Researcher: The target is a Paenibacillus protein containing a transcription elongation factor GreA/GreB C-terminal domain.

Target sequence: MNPSFGRGARTQLINQLLYFDEQSSAFLDDFCPQQGKERVNLEKFIEQYTAVLERLLAQDEVQFMQSLYSKVLIGSSVKVKYDDDGLEETFTIVFPTLTAPDKNYVSFLSPMGRQLLLATSGAVLTIEIPAGSFTVTIEEVKYACSGEFTKTG

Starting minibinder: SRIEPRVRRLFRRFGLFYPETPENRGETRRVMRILRRAEEEVLRRLREGELSEEEILRLAEAIAEEAFRYMRRVEEEERRRRRRQ

Predicted complex (target, then binder):
């Protein structure tokens, strides 16, 4: 494991934490502008995520690197195995403006990204989408440094 | 057939990415309804031997790709509208 990669990953996660601390109202206005239950739920989801980031960033380097290979974060590359046919696919969890289906970049707000976020490597998940549900196993988690934030210009 | 799971996966793929916002939930449901009908028709053609397995996969991929292009346009127009307000 390359120690400089770990420092780069820490910087990226610190940037996410700073973004949500400084820009959460603007983010909510862009992606959930209606006041109500869904906005409150997204707000709570962001708070849960940032609380996890704070705990990870408090870990020593060994524990931090282990976490990058076990927990799904914004910027993680996640290999899943579909239970129904055994096929494997790799998704990258990204900020919504970076969604790219042809690259398997899924937003952390999308059904797949939302349900993968904060999951642990080895977990068996039931993924729910409008068309139904299906089961995946998380085979591998890596941090891919793809969690860039879109800044208002 | 061996490719039926793969066809089903191509049609379910849209729902992995959308909706990203509550405002797009209705439009996503409309697209998913169209995709479900298309999936049924594509699988019917496969089972009845009207098209080869390769032709079936290409058709499924093309339909799914068009749904992604459509939804991207919807989200882009929605974001533009919000910025003007």

All structures and binding effects here are predictions, not laboratory measurements.

What do the binder swaps Arg12→Glu and Arg82→Asn do?

Modeller: The variant scores far below the start. In the binder's first helix, Arg12 lies against target Tyr82, Ile129 and Phe134 and forms a salt bridge with Asp84. Glutamate, shorter and oppositely charged, only grazes target Ile129 and Ala131. That probably matters more than the third-helix swap, since Arg82 hardly reaches the target.

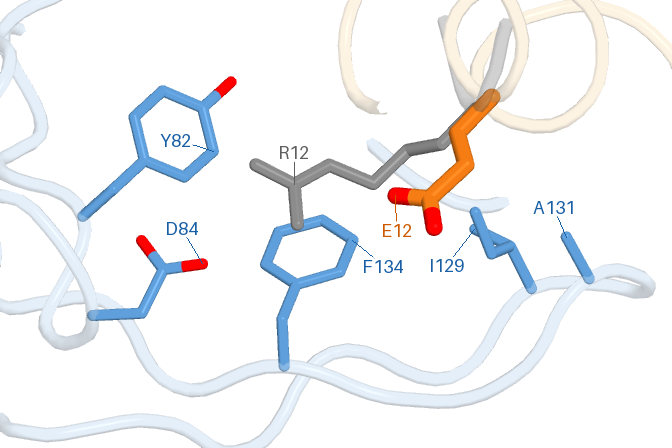
Arg12→Glu near target Tyr82, Asp84 and Phe134, with the old side chain gray, the new one orange and target residues blue. These views use one predicted model apiece and draw its polar contacts as dashes; some don't hold up in repeat predictions, and the text doesn't count them.

Researcher: What about Arg12→Ser with Gly15→Ala?

Modeller: A large predicted loss against the start. Ala15 settles against target Ile129, but little Ser12 gives up arginine's packing and salt bridge. The added methyl at 15 apparently cannot compensate.

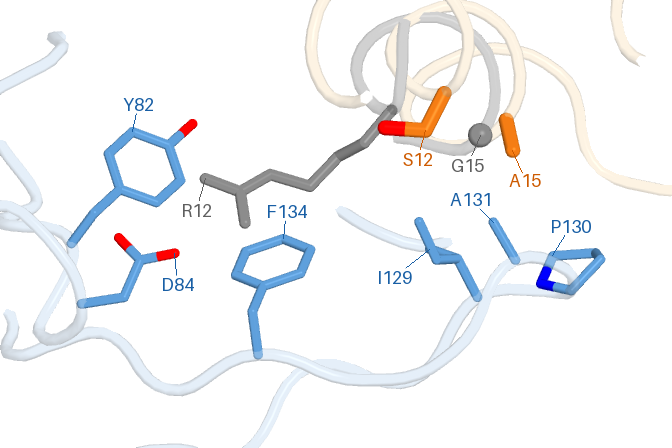
Arg12→Ser and Gly15→Ala near target Tyr82, Asp84, Ile129 and Phe134.

Researcher: And Phe17→Leu with Tyr18→Phe?

Modeller: This comes out far behind in the prediction. Phe17, ending the first helix, rests on target Pro101 and Val106. Leucine keeps Val106 but shifts toward Phe91 and Met112, while binder Leu16 loses its backbone hydrogen bond to target Ser110. Loop residue 18 makes only glancing contact either way, so I suspect position 17.

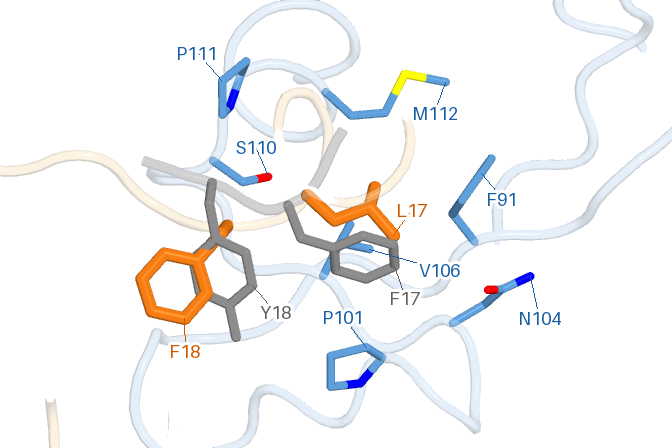
Phe17→Leu and Tyr18→Phe near target Phe91, Pro101, Val106 and Met112.

Researcher: How do Phe17→Thr and Pro19→Ser fare?

Modeller: They are predicted to weaken binding greatly. Ser19, in the binder's loop, gains a hydrogen bond to the backbone of target Ser110, but binder Leu16 loses its own bond to that residue. Threonine keeps only target Val106, perhaps being too small to span the surface the ring covers.

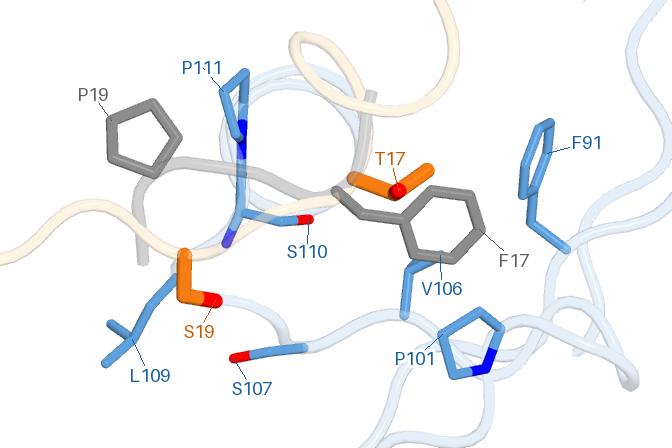
Phe17→Thr and Pro19→Ser near target Pro101, Val106 and Ser110.

Researcher: What happens with Arg9→Lys and Arg13→Met?

Modeller: The pair scores far below the start. Both arginines sit in the first helix: Arg9 pairs with target Asp85, while Arg13 pairs with Glu89 and hydrogen-bonds to Asn104 and the Pro101 backbone. Methionine cannot supply those polar interactions, which may contribute, but the variant cannot be placed reliably, so its contacts are unknown.

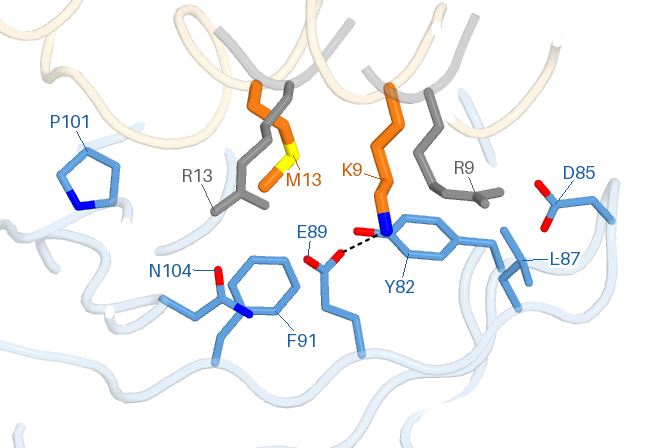
Arg9→Lys and Arg13→Met with target Asp85, Glu89, Pro101 and Asn104.

Researcher: And Arg12→Leu with Phe17→Ile?

Modeller: A predicted loss. Leu12 meets target Ile129 and Ala131 but lacks the salt bridge. Ile17 retains target Pro101 and Val106, yet binder Leu16 loses its hold on target Phe91 and Ser110. Being hydrophobic may not suffice to seat this helix.

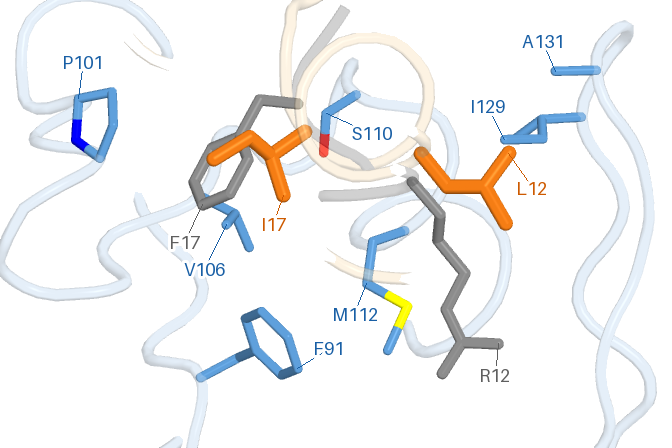
Arg12→Leu and Phe17→Ile near target Pro101, Val106, Ile129 and Ala131.

Researcher: What of Arg12→His with Arg25→Glu?

Modeller: It scores about level with the start, which remains the running best. His12 leans on target Ala131 without bridging to Asp84, and the second-helix swap at 25 removes a salt bridge to target Glu38. Neither bridge therefore looks essential. Histidine's ring may fill position 12 adequately, though the contacts don't show why it is tolerated.

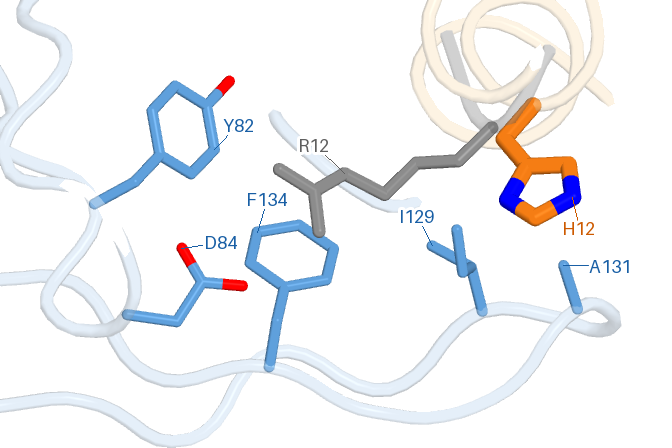
Arg12→His near target Tyr82, Asp84 and Ala131.

Researcher: What do Gly15→Gln and Phe68→Leu do?

Modeller: They bring a large predicted gain, and both are carried forward. Glycine has no side chain to offer, whereas Gln15 extends from the first helix over target Ile129 and Pro130 and hydrogen-bonds to the Ala131 backbone. Leu68, in the third helix, keeps phenylalanine's contact with target Pro101. Binder Arg9 also gains a bridge to target Asp84. Glutamine makes the more visible change, but neither swap is isolated.

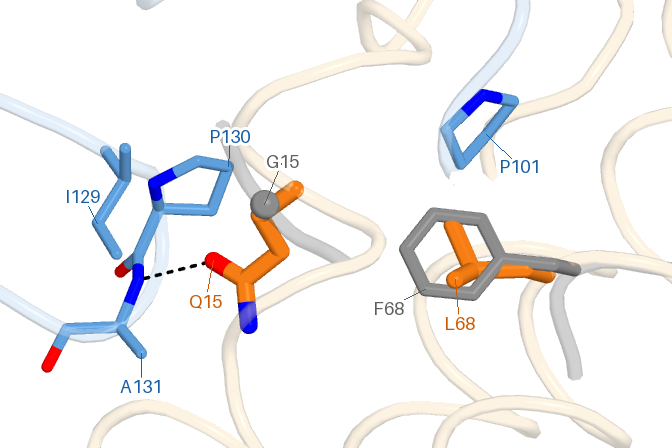
Gly15→Gln and Phe68→Leu near target Pro101, Ile129, Pro130 and Ala131.

Researcher: How about Tyr18→Phe with Pro19→Glu?

Modeller: That comes out behind the new running best in the prediction. These loop residues now rest on target Thr99 and Pro111, respectively, and the swaps give up that packing. Glu19 gains a salt bridge to target Arg114, which seemingly doesn't make up the difference.

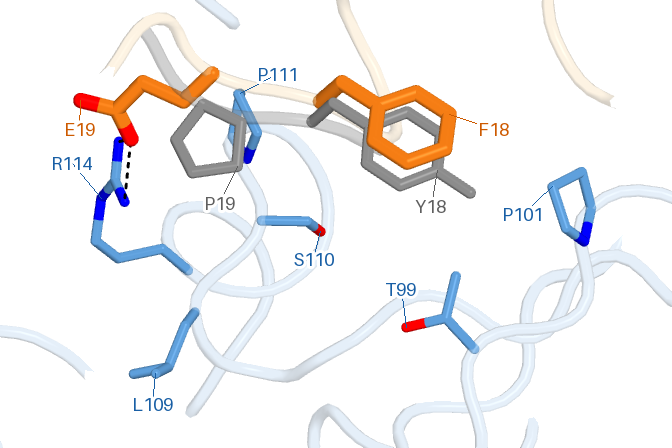
Tyr18→Phe and Pro19→Glu near target Thr99, Pro111 and Arg114.

Researcher: And Glu75→His with Arg79→Leu?

Modeller: This pair is predicted to strengthen binding and joins the running best. Both sit in the third helix. Where Arg79 only skims target Asp30 and Phe31, leucine nestles against them, and binder Arg83 adds packing with that aspartate. A nonpolar side chain plausibly suits the target's aromatic ring. Position 75 has no lasting contact before or after, though an indirect effect is possible.

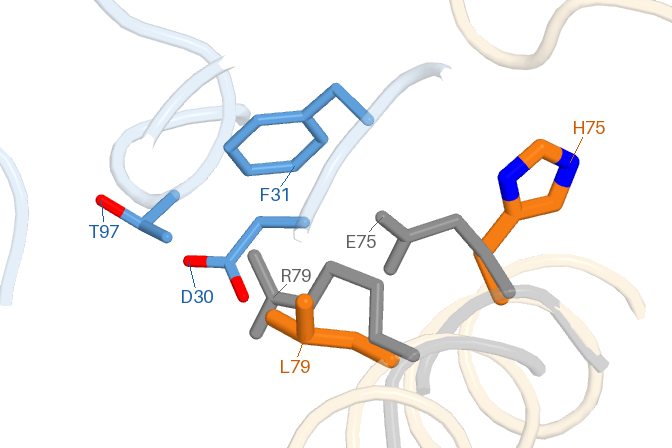
Glu75→His and Arg79→Leu with target Asp30, Phe31 and Thr97.

Researcher: What comes of Pro5→Ala and Arg6→Glu?

Modeller: The variant scores far below the running best. Early in the first helix, Pro5 sits against target Asp84 and Asp85, and alanine scarcely reaches that loop. Glu6 also puts a negative charge near target Asp85. Repulsion and lost packing could both contribute, and binder Arg9 loses its bridge to target Asp84.

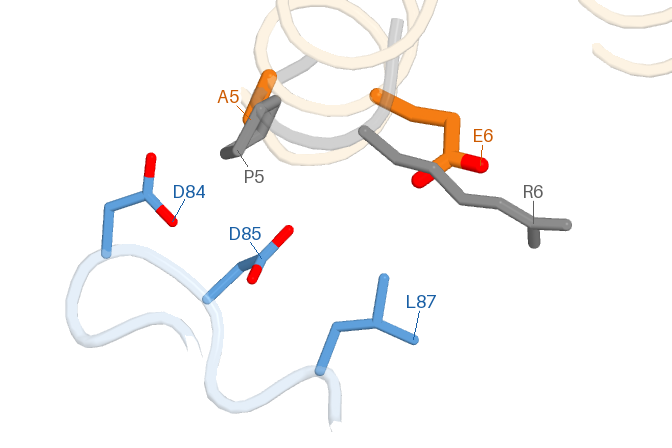
Pro5→Ala and Arg6→Glu near target Asp84, Asp85 and Leu87.

Researcher: What about Arg13→Lys with Tyr18→Phe?

Modeller: The prediction is essentially unchanged, so neither is kept. Lys13 loses the bridge to target Glu89 but preserves the hydrogen bonds to Asn104 and the Pro101 backbone, suggesting those matter more. Phe18 leaves target Thr99 and Pro101. New contacts, including a bridge from binder Arg82 to target Glu38, may offset these losses.

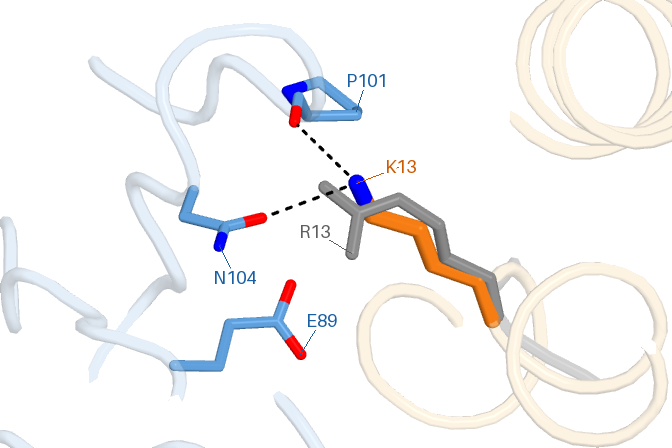
Arg13→Lys near target Glu89, Pro101 and Asn104.

Researcher: And Pro5→Ala paired with Tyr18→Phe?

Modeller: A predicted loss. Ala5 again gives up packing against the target's acidic loop, while Phe18 keeps target Pro101 but loses Thr99. Since Tyr18→Phe also appears in a level variant, removing proline is the likelier cause, though that is unproven.

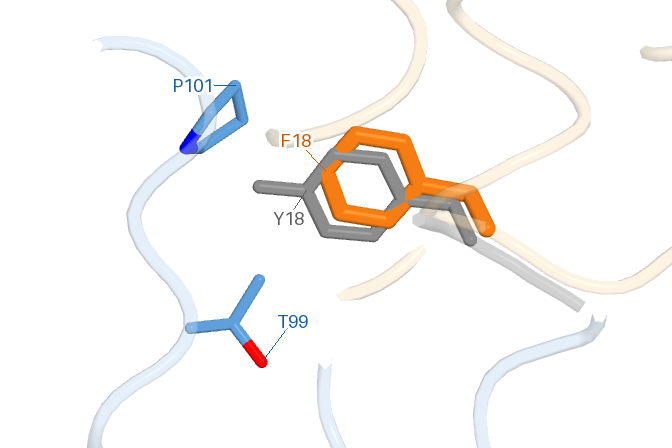
Tyr18→Phe near target Thr99 and Pro101.

Researcher: How do Leu16→Asn and Phe17→Met fare?

Modeller: They come out far behind in the prediction. Leu16 tucks against target Phe91, Met112 and Phe134, its backbone hydrogen-bonding to Ser110 and Met112. Phe17 now covers target Thr99, Pro101, Asn104, Tyr105 and Val106. Polar asparagine probably suits the oily patch poorly, and flexible methionine lacks the ring's flat face. No dependable bound arrangement emerges to check that against.

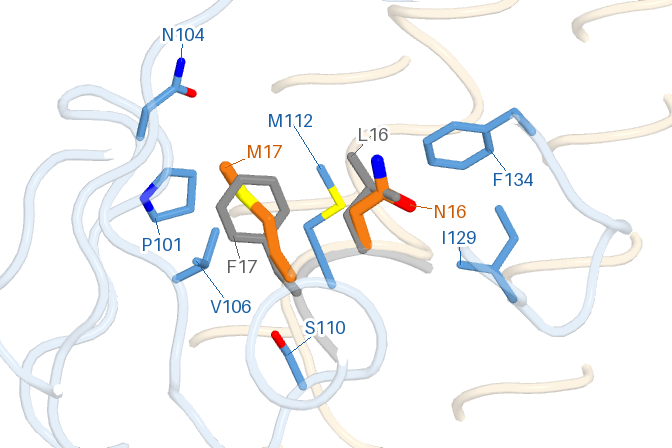
Leu16→Asn and Phe17→Met with target Pro101, Val106, Met112 and Phe134.

Researcher: What of Pro5→His with Arg9→Trp?

Modeller: They are predicted to weaken binding sharply. His5 hydrogen-bonds to target Asp85, and Trp9 lies against target Tyr82 and Phe134, but arginine's bridges to Asp84 and Asp85 disappear. Aromatic bulk seems a poor exchange for charge here. Binder Leu79 and Arg83 also lose their packing with target Asp30.

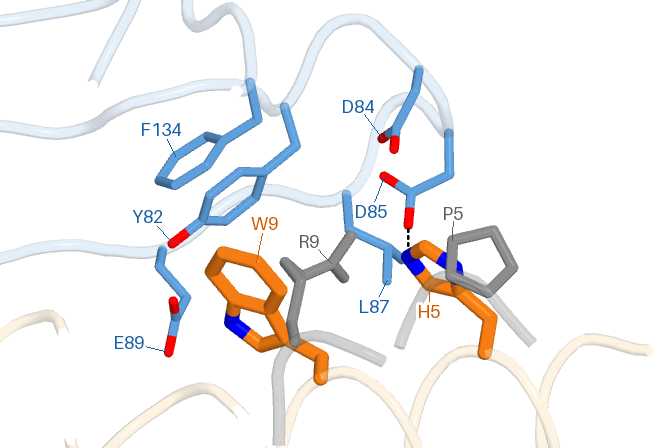
Pro5→His and Arg9→Trp near target Tyr82, Asp84, Asp85 and Phe134.

Researcher: And Arg12→His with Gln15→Ala?

Modeller: It scores about even with the running best, which stands. His12 matches arginine's contacts with target Ile129 and Ala131. Ala15 loses glutamine's close packing and hydrogen bond, so the contacts don't explain the tie. That cautions against crediting the earlier gain to Gln15 alone.

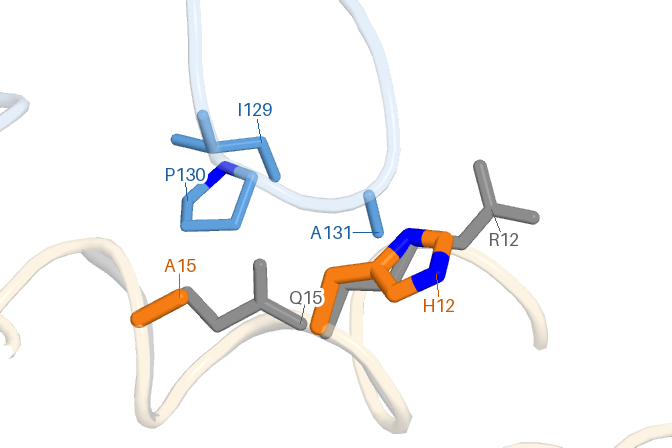
Arg12→His and Gln15→Ala near target Ile129, Pro130 and Ala131.

Researcher: Which design is best overall?

Modeller: The one carrying Gly15→Gln, Phe68→Leu, Glu75→His and Arg79→Leu. It scores far above the start, with a confidently predicted interface.

Final sequence: SRIEPRVRRLFRRFQLFYPETPENRGETRRVMRILRRAEEEVLRRLREGELSEEEILRLAEAIAEEALRYMRRVHEEELRRRRRQ

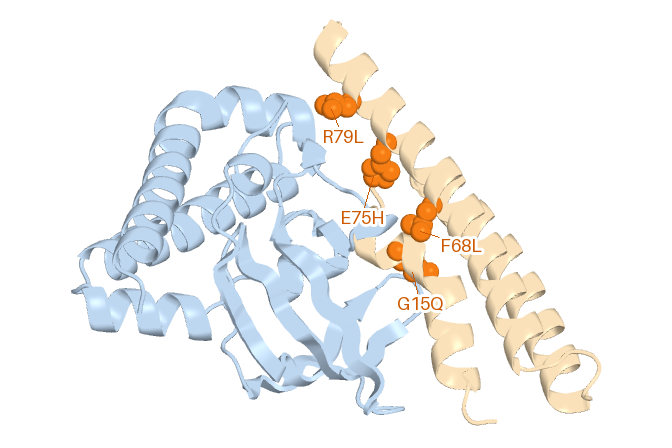
The final complex, with the target pale blue, the binder pale orange and side chains that differ from the start as orange spheres.

Researcher: So what does this target want from a binder?

Modeller: The predictions favor a first helix with a hydrophobic anchor: Leu16 against target Phe91, Met112 and Phe134, and aromatic Phe17 over target Pro101 and Val106. Around it, they favor Pro5 and positive Arg9 at target Asp84 and Asp85, arginine or histidine at 12, and a hydrogen-bond donor such as arginine or lysine at 13. The gains come in pairs: Gln15 with Leu68, and His75 with Leu79, whose nonpolar side chain meets target Phe31.

Because every variant pairs two swaps, single-position advice is inferred. Still, the predictions argue against acidic side chains near the target's aspartate loop, a polar residue at binder position 16, replacing the ring at 17, and trading Pro19 for a polar contact.